The starting design is a 64-residue minibinder that lays two helices against its target, an SseB protein N-terminal domain-containing protein from Vagococcus. All structures and binding effects described here are model predictions, and experiments might show something different.

Target sequence, which may be a single domain of the protein: MLFKSLKEKSNTSNPTEILAYLKEQSIQDYNGYLLFNLDHKEETFFKNLSFLADESTWTKEDLDGQVLIAQTIDNDYLFATESSVTIIPYSFNKQDSEIFDLPIWDFLIAFEENTLKTSILALN

Starting binder sequence: PTEAELEAFFEELRALVYATMEMVEIYASGENRAKTQKYLRRVNDTFRQMAVVDEALRVIRANQ

Structure prediction before any mutation:
């Protein structure tokens, strides 16, 4: 299992360090579904959000302290802290989103093992 | 927002519609009703977003 091994070797829960570690290991995606090559995607996400913002969408302030760690081929966005992962679908709506109180590696392991309870992400 | 920024976003949404329609076709042909409905809803949402961006572009271009 890929993410179990990476969790042991990286010894970090920090989103930025995890992304740097994935890049060092030349891991750009998981099964072509979770994409980790996120150059400028976070900036683009917030710009696009600003064009569509209303009472139902996330705000930049809501996402303070969160880091974009992955995008899916369905244009879902995964934002994370050291202790949480939030899945935001391309609608940008809070009510369509899912929040998991899991560190990033544990979230990714749950996805890899098909134990993650999500209606947004495609099953592995 | 600049015209170039909105044009880039519109093209992103256009590409997403085509990719999402392909997913609809894949799941419909595989008789996966739940996934077909999921991707049809995403197509619909993306068209709605395109309409918002298109109106913003129309306004900017009219003021030039």
């Amino acid at each position: 299992m890929l993410f179990k091994s990476l969790k042991e070797k990286s010894n970090t829960s920090n989103p930025t360090e995890i992304l740097a570690y994935l890049k060092e290991q030349s891991i750009q995606d998981y099964n072509g579904y979770l994409l980790f090559n996120l150059d400028h995607k976070e900036e683009t996400f917030f710009k696009n959000l600003s064009f569509l913002a209303d009472e139902s969408t996330w705000t930049k302030e809501d996402l303070d302290g969160q880091v974009l760690i992955a995008q899916t081929i369905d244009n879902d966005y995964l934002f994370a802290t050291e202790s949480s992962v939030t899945i935001i679908p391309y609608s940008f709506n809070k009510q369509d989103s899912e929040i998991f109180d899991l560190p990033i590696w544990d979230f990714l392991i749950a996805f890899e093992e098909n134990t993650l309870k999500t209606s947004i992400l495609a099953l592995n | 927002p600049t015209e170039a920024e909105l044009e880039a976003f519109f093209e992103e949404l256009r590409a997403l519609v085509y990719a999402t329609m392909e997913m609809v076709e894949i799941y419909a042909s595989g008789e996966n009703r739940a996934k077909t409905q999921k991707y049809l809803r995403r197509v619909n949402d993306t068209f709605r977003q395109m309409a918002v961006v298109d109106e913003a572009l129309r306004v900017i271009r009219a003021n030039q």

On the binder's first helix, L6 and F9 rest against target F51, as does P1 just ahead of the helix, and F9 also reaches target N48 and L52. Binder E5 forms a salt bridge with target K47, binder E12 hydrogen-bonds to target N48, and binder L16 lies against target N75 and Y90.

From the second helix, binder K38 hydrogen-bonds to the backbone of target I120, and binder Y39 to target D74. Binder R42 bonds to the backbone of target D74 and pairs with target D76. Farther along, binder Q49 and V52 meet target L52, and Q49 also bonds to the backbone of target Y90. Each design below makes one swap in the incumbent, the best design so far, and is compared with it.

Swapping F to D at position 9, in the first helix, is expected to hurt binding. The phenylalanine lies against target N48, F51 and L52, whereas the aspartate variant cannot be placed reliably on the target. A short, charged side chain probably makes a poor cover for this largely nonpolar patch. The starting design remains the incumbent.

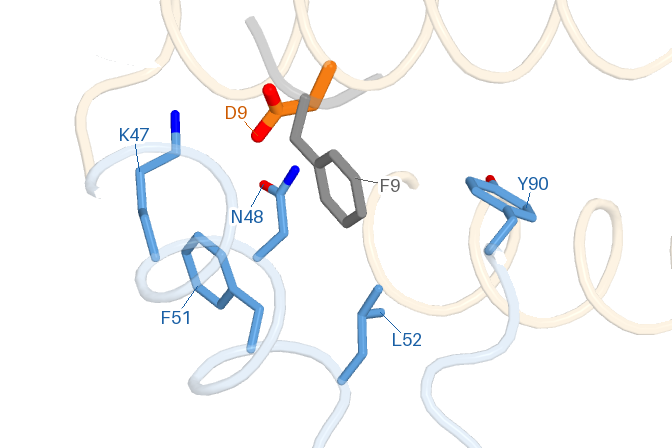
F to D at binder position 9, with the old side chain in gray, the new one in orange, and target residues including N48, F51 and L52 in blue. The close-ups each come from a single predicted structure, whose polar contacts are dashed; only those that persist from model to model count as bonds in the text.

Changing Q to T at position 49, in the second helix, is expected to hurt. Glutamine touches target L52 while hydrogen-bonding to the backbone of target Y90. With threonine, no dependable binding arrangement emerges, perhaps because the shorter, branched side chain cannot span both sites. Q49 stays.

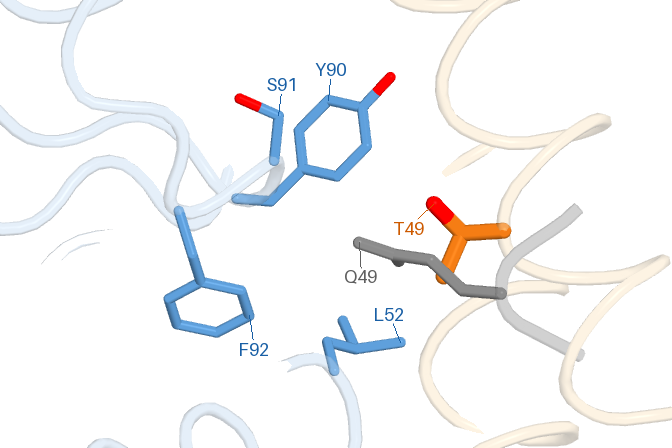
Q to T at binder position 49, beside target L52, Y90, S91 and F92.

A swap of Y to I at position 39 is expected to hurt, and is set aside. This second-helix tyrosine hydrogen-bonds to D74 in a target loop. The isoleucine side chain has no group able to make that bond, which may be why the variant's placement becomes uncertain.

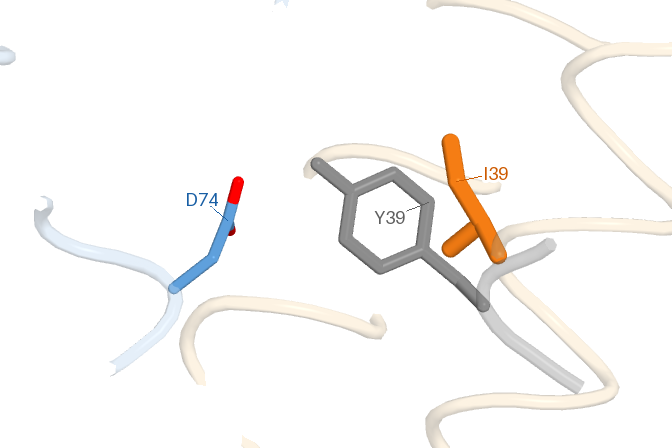
Y to I at binder position 39, shown with target D74.

In the next design, R to E at position 42 is expected to hurt. From the second helix, arginine bonds to the backbone of target D74 and forms a salt bridge with target D76. The glutamate variant finds no well-defined seat, plausibly because it brings a negative charge up to an acidic stretch of the target. The incumbent is unchanged.

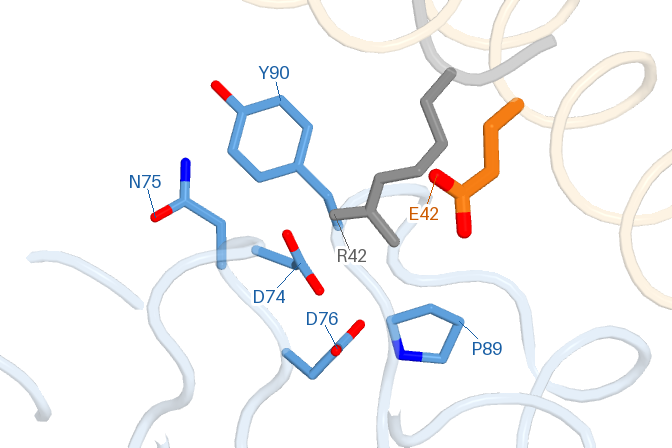
R to E at binder position 42, among target D74, N75, D76, P89 and Y90.

Changing L to I at position 13 is expected to make little difference. This first-helix leucine has no consistent contact with the target, and isoleucine only grazes target Y90, so there seems to be little to gain or lose in this setting. The incumbent keeps L13.

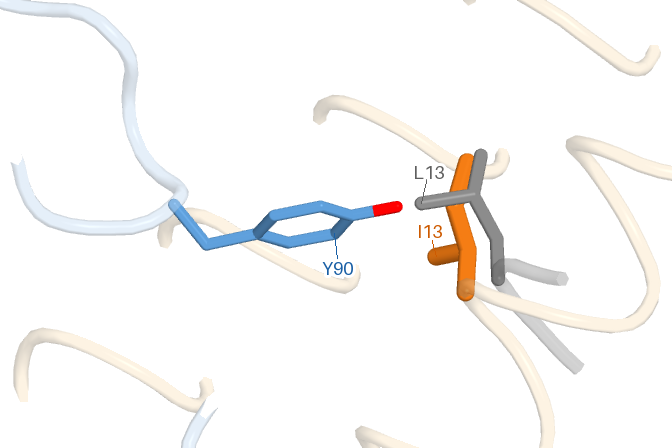
L to I at binder position 13, with target Y90.

The swap of F to E at position 9 is expected to hurt. The ring that covered target N48, F51 and L52 is gone, and the complex is no longer predicted with confidence. Glutamate is longer than aspartate and still falls short of phenylalanine, which suggests that extra reach does not make an acid suit this patch. F9 is retained.

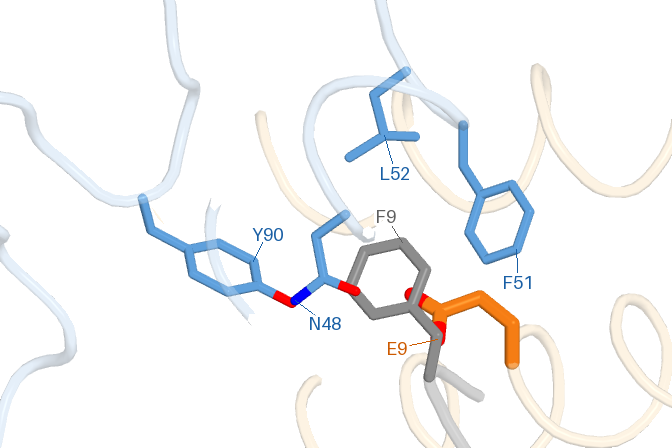
F to E at binder position 9, near target N48, F51, L52 and Y90.

Swapping R to Y at position 42 is expected to help. Arginine's salt bridge with target D76 and its bond to the target D74 backbone give way to a tyrosine that hydrogen-bonds to D76 and rests against both D76 and target P89. Elsewhere, binder K35 comes into contact with target A122. A positive charge thus appears unnecessary here. Tyrosine, unlike glutamate, can still donate a hydrogen bond to the aspartate, and its ring probably adds useful packing on the proline. This design becomes the incumbent.

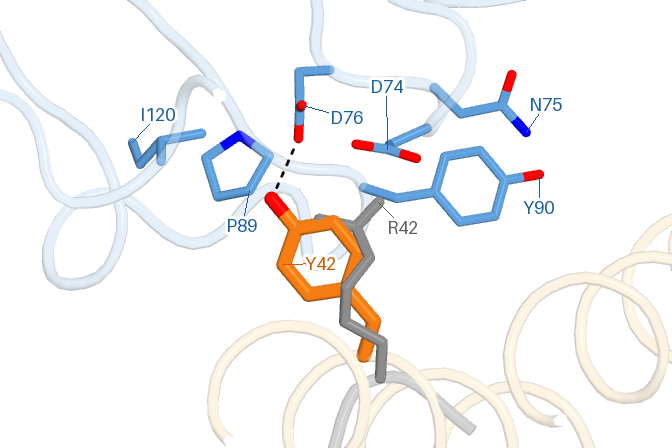
R to Y at binder position 42, with target residues including D74, D76, P89 and Y90.

With Y42 in place, L to F at position 16 is expected to help greatly. In the incumbent, this first-helix leucine lies against target Y90 alone, while phenylalanine extends across target D74, N75 and Y90. Along the same helix, binder E5 gains contact with target F51, and binder E12 gains a hydrogen bond to target Y90. The flat ring may fit this surface better than leucine's branched tip. F16 is carried forward along with Y42.

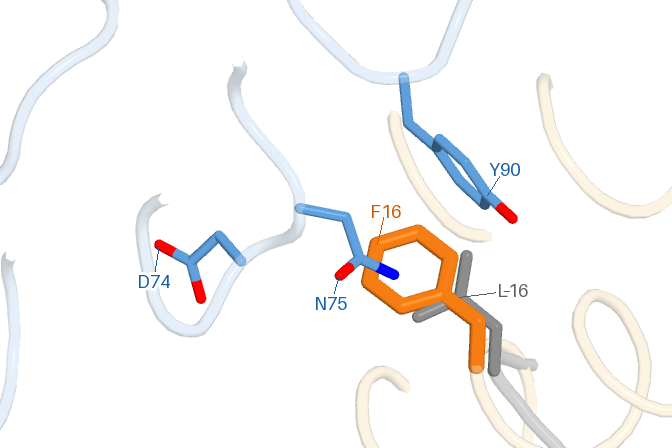
L to F at binder position 16, next to target D74, N75 and Y90.

Changing L to Q at position 6 is expected to hurt badly. Leucine, near the start of the first helix, sits against target F51, and the glutamine variant has no trustworthy placement. The likely cause is that a polar amide replaces part of the hydrophobic cover around that ring. The swap is dropped.

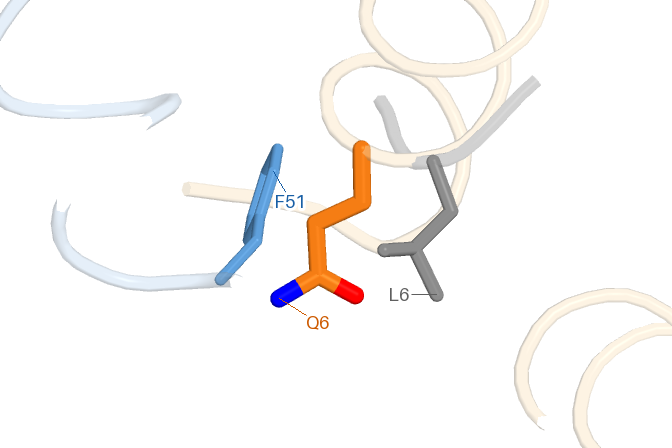
L to Q at binder position 6 beside target F51, with the variant overlaid on the earlier design's pose.

A swap of F to N at position 16 is expected to leave binding about the same. Asparagine gives up the ring's packing on target D74, N75 and Y90 and instead hydrogen-bonds to Y90. Binder Y42 gains packing on target D76 and Y90, and binder D45 also meets Y90. In exchange, binder E5 leaves target F51 and binder E12 loses its bonds to target N48 and Y90. These changes seem to cancel, so neither size nor hydrophobicity alone explains what works at position 16. The incumbent keeps F16.

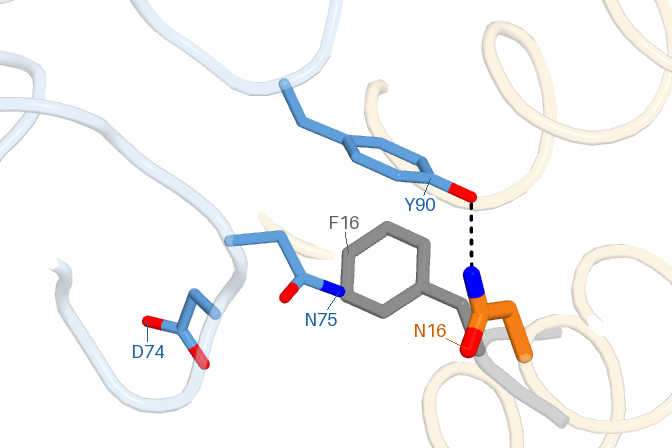
F to N at binder position 16, drawn with target D74, N75 and Y90.

Next, Q to K at position 49 is expected to hurt severely. Lysine keeps the contact with target L52 and adds others with target S91 and F92, but lacks glutamine's bond to the backbone of target Y90. The missing bond may contribute, as may the cost of placing a charge beside nonpolar side chains. Q49 remains.

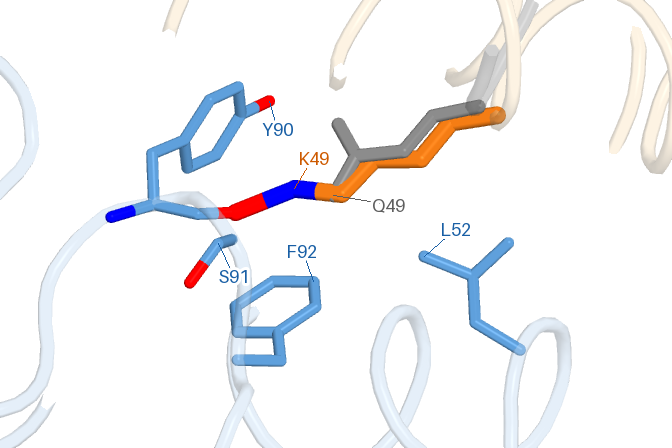
Q to K at binder position 49, among target L52, Y90, S91 and F92.

Swapping K to R at position 38, in the second helix, is expected to hurt a great deal. In the incumbent, lysine forms a salt bridge with target D74 and bonds to the backbone of target I120. Arginine keeps both, and adds a salt bridge with target D76 and packing on target A122. The contacts do not explain this result, and the incumbent stands.

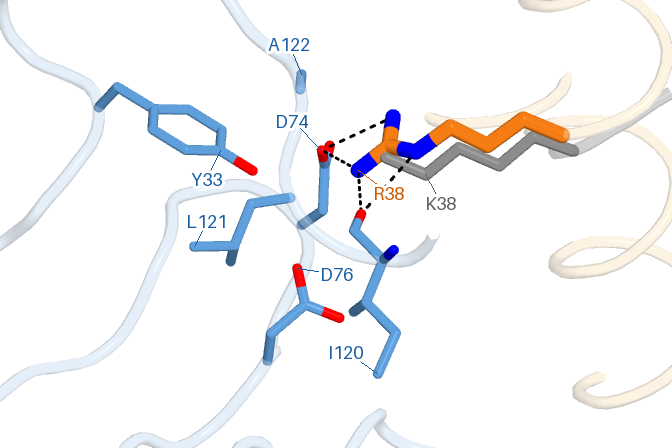
K to R at binder position 38, with target residues including D74, D76, I120 and A122.

The change of V to I at position 53 is expected to help. Valine, late in the second helix, only brushes target L52, whereas isoleucine settles against it. The extra carbon probably closes a small gap at the hydrophobic patch already engaged by binder F9, Q49 and V52. The new incumbent carries F16, Y42 and I53.

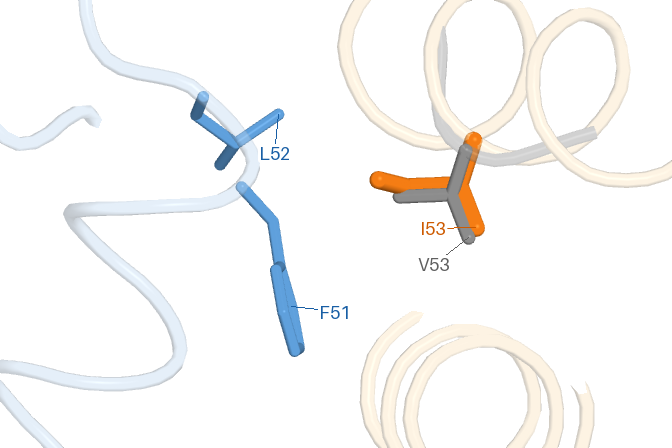
V to I at binder position 53, beside target F51 and L52.

On this incumbent, K to R at position 38 is expected to hurt sharply. This time arginine merely leans on target I120, without lysine's bond to that residue's backbone or its salt bridge with target D74. Since arginine also fared poorly when it kept those interactions, their loss cannot be the whole explanation, and its broader tip may simply fit less well. K38 stays.

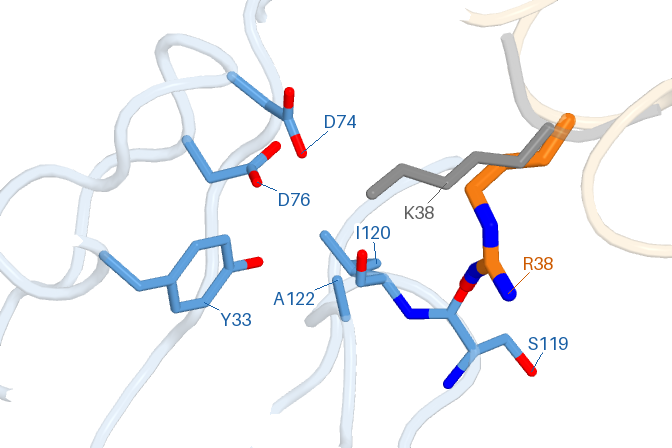
K to R at binder position 38, near target Y33, D74, D76, S119, I120 and A122.

With I53 present, Q to K at position 49 is expected to hurt greatly. Here lysine lies against target L52 and S91 and preserves the bond that glutamine makes to the target Y90 backbone. Lysine is therefore disfavored with or without that bond, which points to its charge or shape as the more likely problem. The swap is not kept.

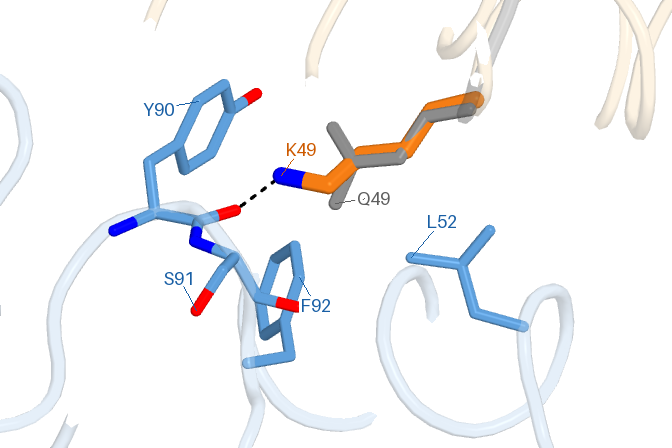
Q to K at binder position 49, shown with target L52, Y90, S91 and F92.

Changing F to I at position 9 is expected to hurt substantially. Isoleucine touches target N48, F51 and L52 just as phenylalanine does, so the identity of the partners does not account for the drop. Taken with the acidic variants, this suggests that the site needs the breadth of an aromatic ring as well as a nonpolar surface. The incumbent retains F9.

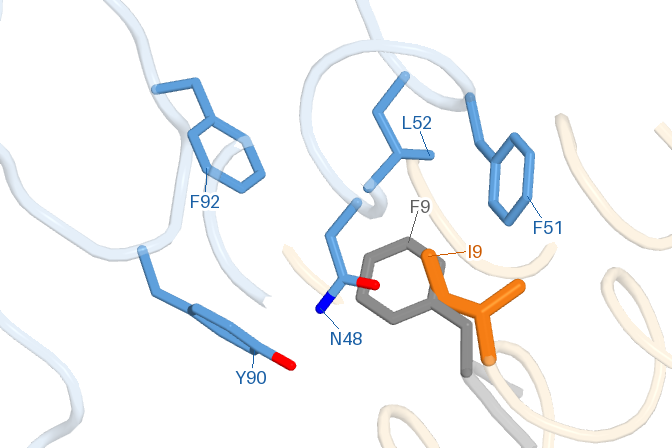
F to I at binder position 9, with target N48, F51, L52, Y90 and F92.

Made in the current incumbent, L to I at position 13 is expected to hurt. Leucine now rests against target Y90, and isoleucine makes only glancing contact with it. The same swap was neutral in the starting design, where leucine had no stable partner, so the position seems to have gained importance as the interface around it changed. L13 is kept.

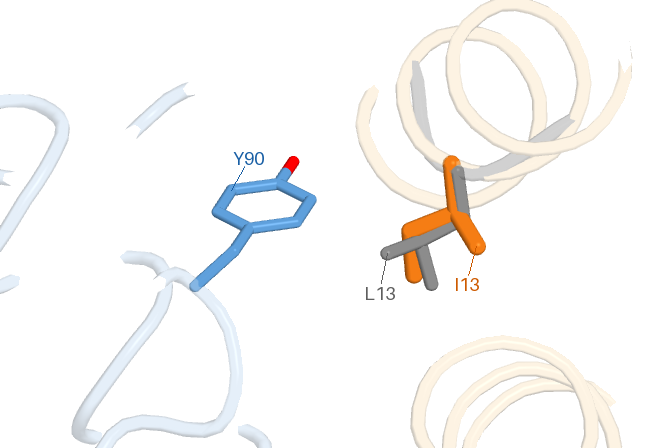
L to I at binder position 13, next to target Y90.

A swap of K to Y at position 38 is expected to hurt heavily. Tyrosine keeps the bond to the backbone of target I120 but cannot form lysine's salt bridge with target D74. Neighboring binder Y39 also loses its hydrogen bond and packing with D74, and binder D45 parts from target S91. Like arginine, the ring may be too bulky for a site that suits a slender amine. The incumbent is unchanged.

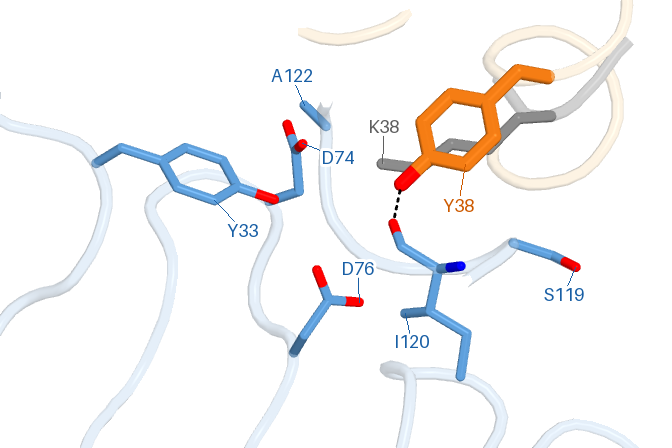
K to Y at binder position 38, among target residues including Y33, D74, D76 and I120.

The best design overall combines L to F at position 16, R to Y at position 42 and V to I at position 53. It is predicted to bind far better than the starting design, and its interface is modelled with confidence.

Final binder sequence: PTEAELEAFFEELRAFVYATMEMVEIYASGENRAKTQKYLRYVNDTFRQMAVIDEALRVIRANQ

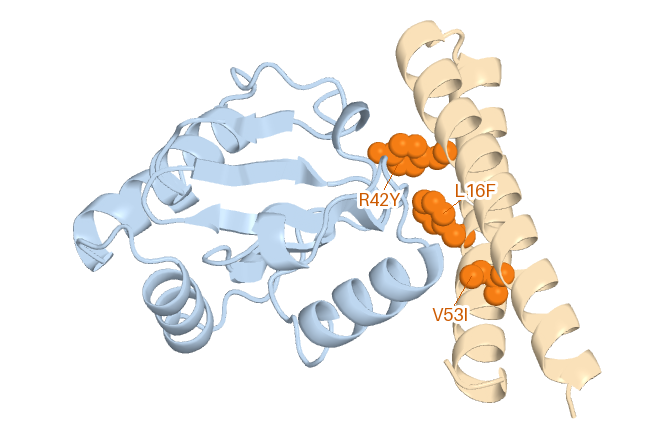
The whole final complex, with the target in pale blue, the binder in pale orange, and the side chains that differ from the start as orange spheres.

The predictions favor a binder that covers target F51 and L52 with well-fitted nonpolar side chains: leucine at binder position 6, phenylalanine at 9, and isoleucine over valine at 53. Beside this patch, they favor a neutral glutamine at binder position 49, reaching the backbone of target Y90. The side chain of Y90 is met by binder L13 and by position 16, where phenylalanine is much preferred to leucine and a hydrogen-bonding asparagine does about as well as phenylalanine. Around the target's acidic D74 and D76, the preferred binder residues are lysine at 38, linking D74 with the target I120 backbone, and hydrogen-bonding tyrosines at 39 and 42, the latter also lying on target P89.

On the binder, the predictions argue against acids at positions 9 and 42, glutamine at 6, threonine or lysine at 49, and arginine or tyrosine at 38. Isoleucine is disfavored at 9 and 39, and at 13 once the leucine there engages the target. Chemically similar replacements and added contacts are no guarantee of better predicted binding, which appears to depend on matching the shape and charge of each side chain to its own part of this surface.